Minibinder design against a Vibrionales nucleoside-diphosphate sugar epimerase

The target is a nucleoside-diphosphate sugar epimerase from Vibrionales: MSINGDKTSVVIAGATGLIGHHVLRLLINEPAVEHIYALSRRALGEEFHSNKLDTLIHNDLQVTSWDDTKATPNLGIICLGTTKKKAGSKEALRKIDVELVSQVAQSMKFLGVQRVAVVSSYGASPDSYSHYLRCKGKMEQNLKRIGFKQLFIARPGPLVGERAEPRTDEKLLQRVFPLISPLMFGKFKNLRPIQSEDVAKAILFRLFENNFQSIEIYTSTDMLNLLAKYH

The starting binder is: KSREGVYIPLPLSEDKIVSQLSVFIRPGRIEKFLKNKTPYKKVEYTEEEKEKLKKIAKKVSEKTGVDLDKILKVILD

All structures and outcomes here are computed predictions, untested by experiment.

Round 1 changes binder arginine 29 and lysine 32 to histidine. Arg29 forms a salt bridge with target Asp68 and hydrogen-bonds to the target's Phe110 backbone, while Lys32 grazes Asp68. Predicted binding weakens relative to the running best, the starting design. No reliable pose emerges, possibly because short, mostly neutral histidines pair poorly with aspartate.

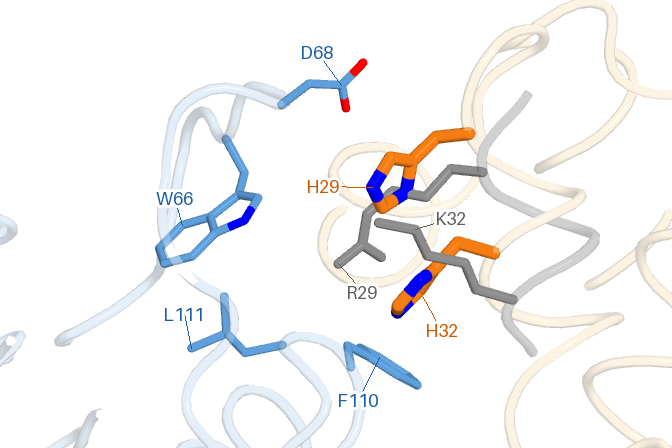
Arginine 29 and lysine 32 to histidine near target Asp68 and Phe110, with old side chains gray, new ones orange and target residues blue. Dashes in these pictures mark polar contacts in a single prediction; only those that persist from model to model count as bonds in the text.

Round 2 changes binder tyrosine 40 to isoleucine. This loop tyrosine rests against target Gly147, Ser214 and Ile215. The binder's modelled hold is about unchanged, and the edit is dropped. Ile40 keeps only Gly147, suggesting that the ring's other contacts add little.

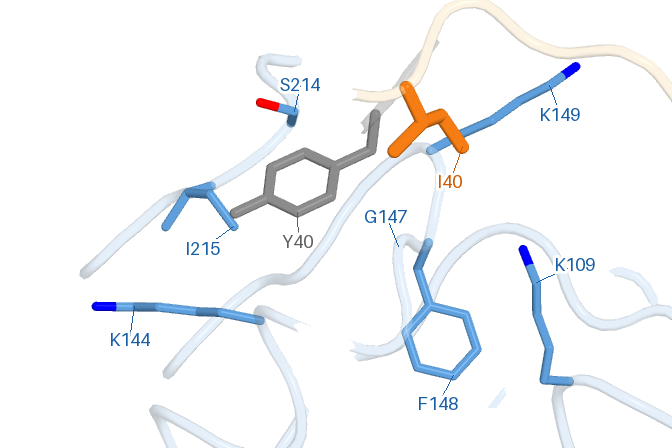
Tyrosine 40 to isoleucine near target Gly147, Ser214 and Ile215.

Round 3 changes binder tyrosine 7 to phenylalanine, isoleucine 8 to serine, glutamine 20 to phenylalanine and leucine 21 to glutamine. The first two skim target Asn142 and Arg145. In helix 1, Gln20 touches target Gln62 and hydrogen-bonds to Ser107 and the Val63 backbone, while Leu21 meets target Phe110. The predicted interface is plausibly less stable. Its geometry is uncertain, but lost hydrogen bonds and hydrophobic packing could both contribute.

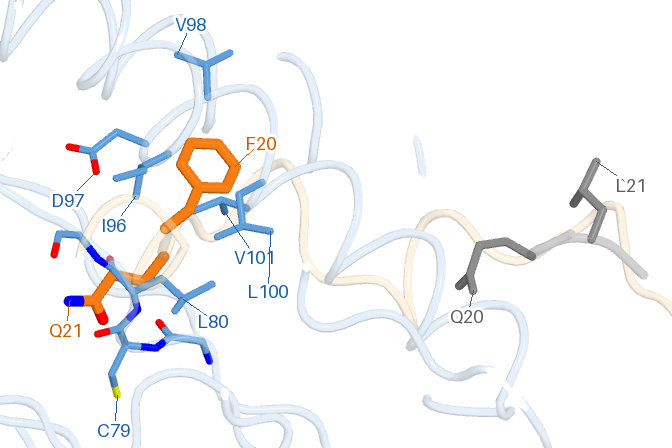
Glutamine 20 to phenylalanine and leucine 21 to glutamine, overlaid on the earlier pose, with target Ile78, Leu80 and Val98.

Round 4 changes binder glycine 5 to alanine, at a loop position without lasting target contact. The prediction shows no real change from the running best, so glycine stays. Alanine finds no partner either, which probably explains the tie.

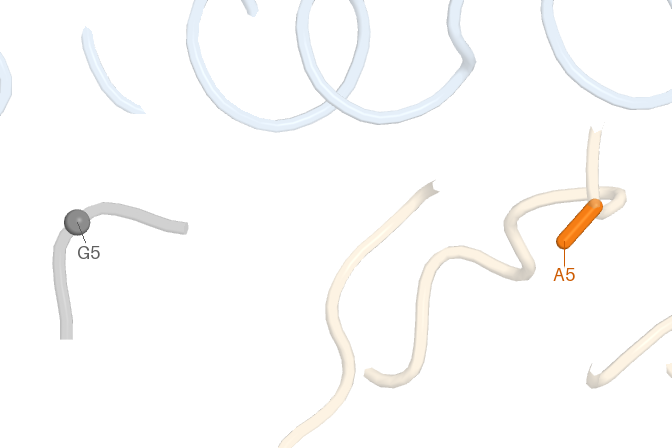
Glycine 5 to alanine, with the old binder overlaid on the new pose and no target residue nearby.

Round 5 changes binder lysine 16 to histidine, phenylalanine 24 to methionine, arginine 26 to histidine and threonine 38 to leucine. Lys16 grazes target Asp60 and Gln62, and Phe24, in helix 1, lies against target Val63, Phe110 and Leu111. Arg26 bonds to target Asp68 and the Trp66 backbone, and Thr38 to the target's Gly147 backbone. Predicted binding weakens relative to the running best. The binder cannot be placed reliably, perhaps because it loses an aromatic anchor and a salt bridge together.

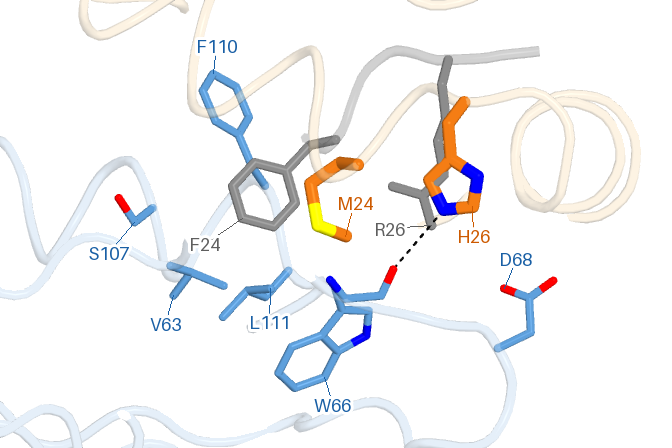
Phenylalanine 24 to methionine and arginine 26 to histidine near target Val63, Asp68 and Phe110.

Round 6 changes binder phenylalanine 24 to tyrosine, valine 43 to leucine and tyrosine 45 to phenylalanine. Phe24 occupies that same hydrophobic patch, while Val43 and, faintly, Tyr45 touch target Arg145. The modelled hold loosens. No dependable pose results. Burying a hydroxyl at position 24 may be costly, though that edit is not isolated.

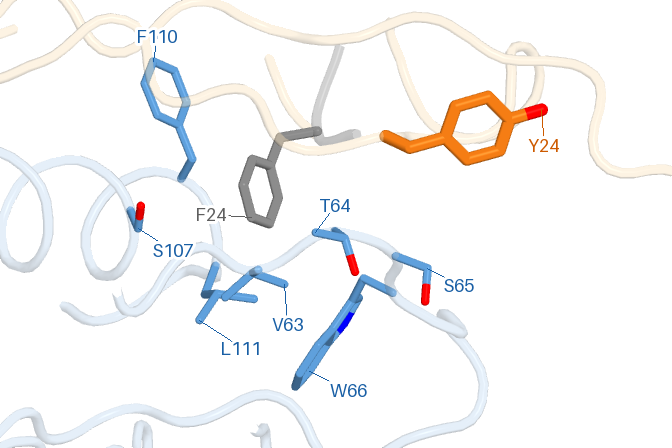
Phenylalanine 24 to tyrosine, overlaid on the earlier pose, near target Val63, Phe110 and Leu111.

Round 7 changes binder lysine 41 to glutamate, at a loop position with no steady partner. The predicted interface is plausibly as stable as before, and the edit is set aside. Glu41 is also unengaged, so the charge reversal seems to matter little.

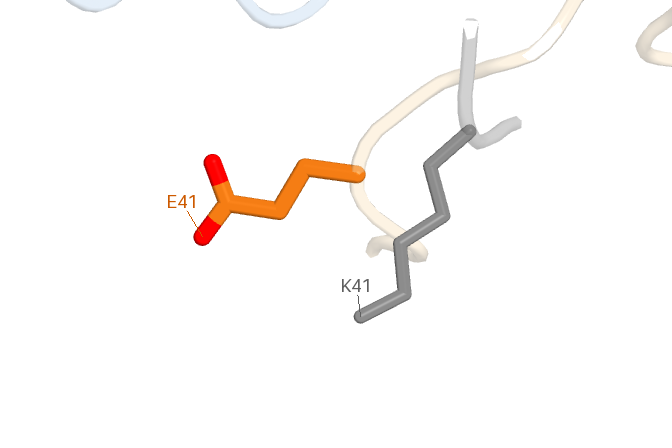
Lysine 41 to glutamate, with no target residue nearby.

Round 8 changes binder proline 11 to isoleucine, lysine 41 to glutamate and valine 43 to isoleucine. Of these loop residues, only Val43 steadily touches the target, at Arg145. The result is a predicted improvement on the running best, and all three edits carry forward. Ile11 reaches target Val98 and Glu99, Glu41 stays free, and Ile43 only brushes Arg145. The added packing at position 11 is a plausible cause, although it is not tested alone.

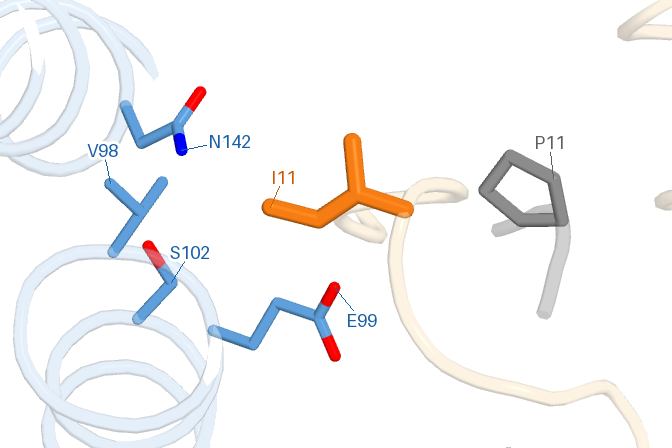
Proline 11 to isoleucine near target Val98 and Glu99, with the old binder overlaid on the new pose.

Round 9 changes binder serine 2 to glutamate, arginine 3 to leucine, leucine 21 to tyrosine and valine 23 to methionine. Ser2 is free, and Arg3 skims target Arg145 through Gly147. Leu21 meets target Phe110, and Val23 meets target Thr64 and Ser65. Predicted binding weakens greatly relative to the running best. The pose is unresolved, and larger side chains may crowd helix 1's contact face.

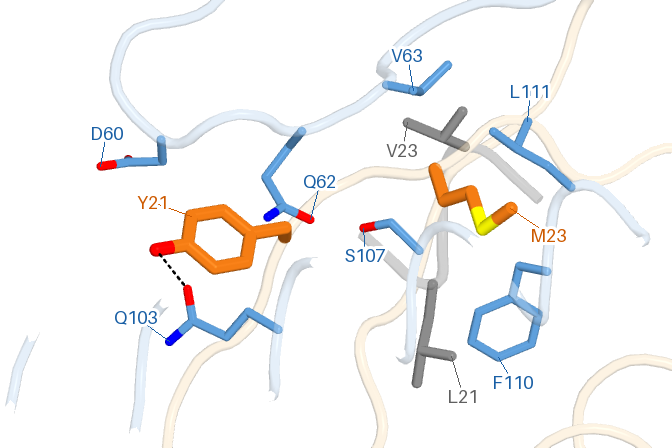
Valine 23 to methionine and leucine 21 to tyrosine near target Val63 and Phe110.

Round 10 changes binder serine 13 to lysine, valine 18 to phenylalanine and glutamine 20 to phenylalanine. Only Gln20 has a steady contact, a hydrogen bond to target Ser107. The modelled hold loosens sharply. New contacts cannot be assigned, but phenylalanine cannot supply that bond, which may contribute.

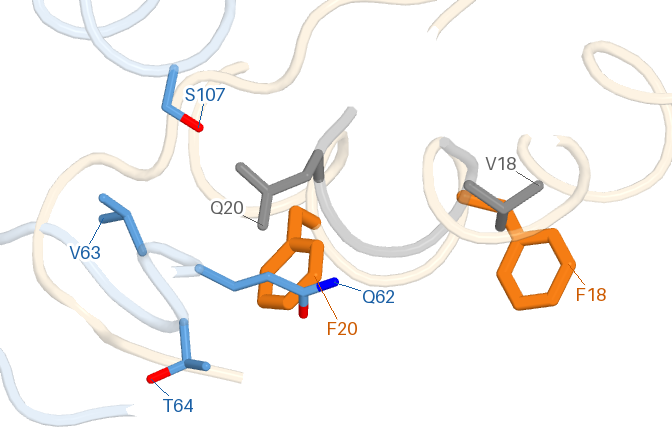
Glutamine 20 and valine 18 to phenylalanine, overlaid on the earlier pose, near target Gln62 and Ser107.

Round 11 changes binder serine 2 to threonine, glutamine 20 to phenylalanine and arginine 29 to glycine. Ser2 is free, Gln20 bonds to target Ser107, and Arg29 to target Asp68 and the Phe110 backbone. The predicted interface is plausibly far less stable. No clear pose remains, perhaps because two polar anchors disappear. Every variant with Phe20 fares worse, though always alongside other edits.

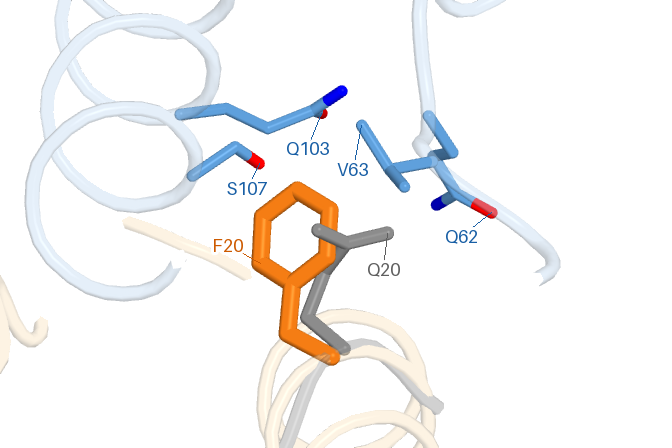
Glutamine 20 to phenylalanine near target Gln62, Gln103 and Ser107.

Round 12 changes binder lysine 32 to arginine and lysine 37 to alanine, both in helix 2. Lys32 now forms a salt bridge with target Asp68, while Lys37 has no steady partner. This is a predicted improvement on the running best, and both edits are kept. Arg32 merely grazes target Thr72, and Ala37 target Lys109, which explains little. The gain may come from a shifted pose that brings binder Ile11 onto target Asn142 and binder Leu12 onto target Ser102 and Gln106.

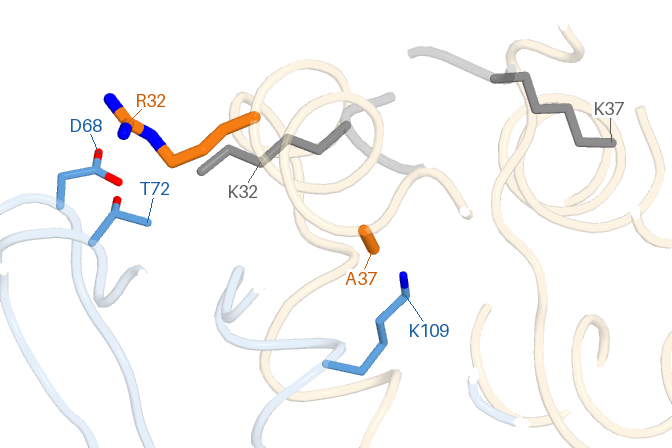
Lysine 32 to arginine and lysine 37 to alanine near target Asp68, Thr72 and Lys109.

Round 13 changes binder proline 9 to methionine and alanine 37 to lysine. Pro9, in a loop, sits against target Gln106 and Ile146, and Ala37 brushes target Lys109. Predicted binding weakens relative to the running best. Met9 touches target Ser102, Asn142 and Ile146, with a backbone hydrogen bond to Gln106, while Lys37 is unengaged. The pose moves and binder Ile11 and Leu12 lose their recent gains, so methionine may compete for the same surface.

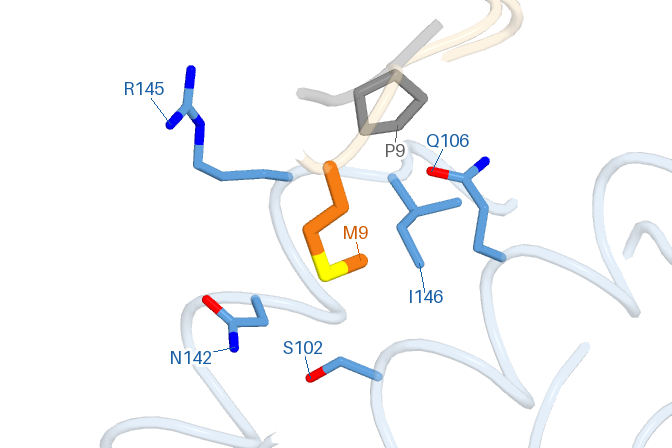
Proline 9 to methionine near target Ser102, Gln106, Asn142 and Ile146.

Round 14 changes binder lysine 16 to leucine, arginine 32 to lysine, proline 39 to isoleucine and lysine 70 to glutamate. Lys16 hydrogen-bonds to target Gln103, Arg32 skims target Thr72, Pro39 skims target Lys109 and Gly147, and Lys70 is free. The modelled hold tightens greatly, making this the running best. Leu16 lies against target Gln62 and Gln103, Lys32 regains target Asp68, Ile39 meets target Gly147, and Glu70 stays free. Added packing and the restored salt bridge may share the credit.

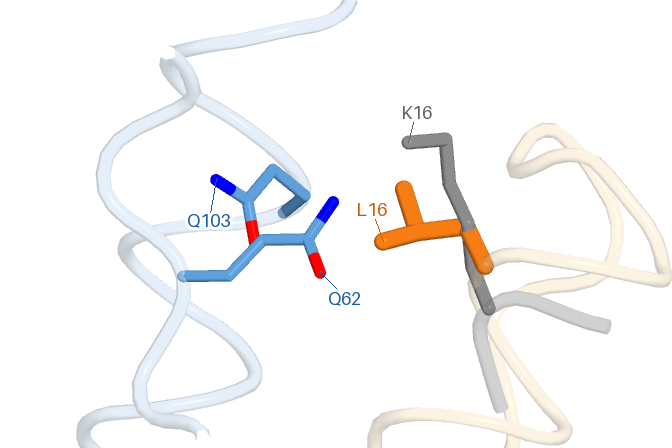
Lysine 16 to leucine near target Gln62 and Gln103.

Round 15 changes binder phenylalanine 24 and asparagine 36 to glutamate. Phe24 nestles among target Val63, Trp66, Phe110 and Leu111, while Asn36 bonds to the target's Phe110 backbone and touches Gly112. The predicted interface is plausibly much less stable. No trustworthy pose appears, and putting a charge into a hydrophobic patch is a likely contributor.

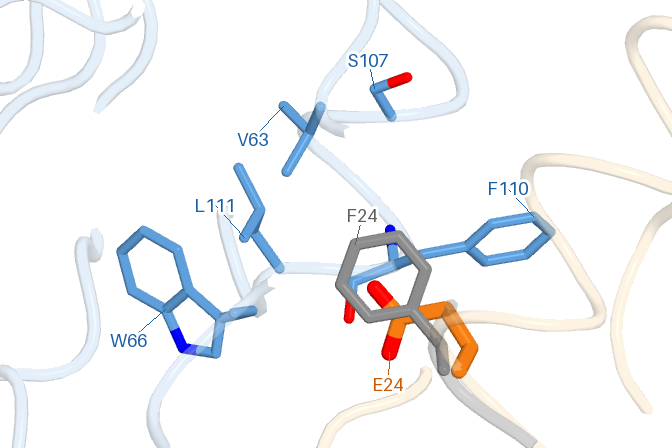
Phenylalanine 24 to glutamate, overlaid on the earlier pose, near target Val63, Trp66, Phe110 and Leu111.

Round 16 changes binder leucine 12 to glycine. This loop leucine rests on target Ser102 and Gln103. The edit is a predicted improvement on the running best and is kept. Gly12 hardly reaches Gln103, but binder Pro9 gains target Phe110 and Ile146, and the backbone of binder Leu10 bonds to target Gln106. Glycine's flexibility may let the loop settle closer, outweighing contacts lost elsewhere.

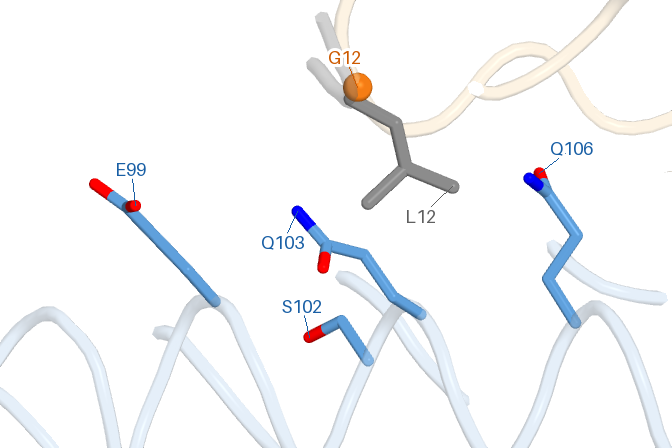
Leucine 12 to glycine near target Ser102, Gln103 and Gln106.

The overall best design comes from round 16: KSREGVYIPLIGSEDLIVSQLSVFIRPGRIEKFLKNATIYEKIEYTEEEKEKLKKIAKKVSEKTGVDLDEILKVILD

It carries Ile11, Gly12, Leu16, Ala37, Ile39, Glu41, Ile43 and Glu70. It is predicted to bind far better than the start, with a confidently modelled interface.

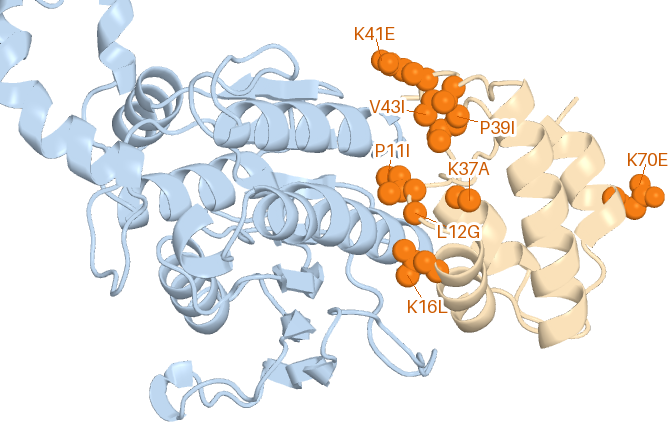
The final complex, with the target pale blue, the binder pale orange and side chains that differ from the start as orange spheres.

The predictions favor a binder that covers the hydrophobic patch around target Phe110 with Phe24, Leu21 and Phe33, with a compact Val23 alongside. They favor positive Arg26, Arg29 and Lys32 around target Asp68, and hydrogen-bonding amides at binder Gln20 and Asn36. Near target Gln106 and Ile146, the preferred binder loop combines Pro9, a hydrophobic Ile11 and a flexible Gly12, and nonpolar side chains suit binder positions 16 and 39. Mostly on the evidence of combined edits, they disfavor replacing Phe24, putting aromatic rings at 20 or 21, lengthening residues 9 or 23, and removing the positive charges that face target Asp68.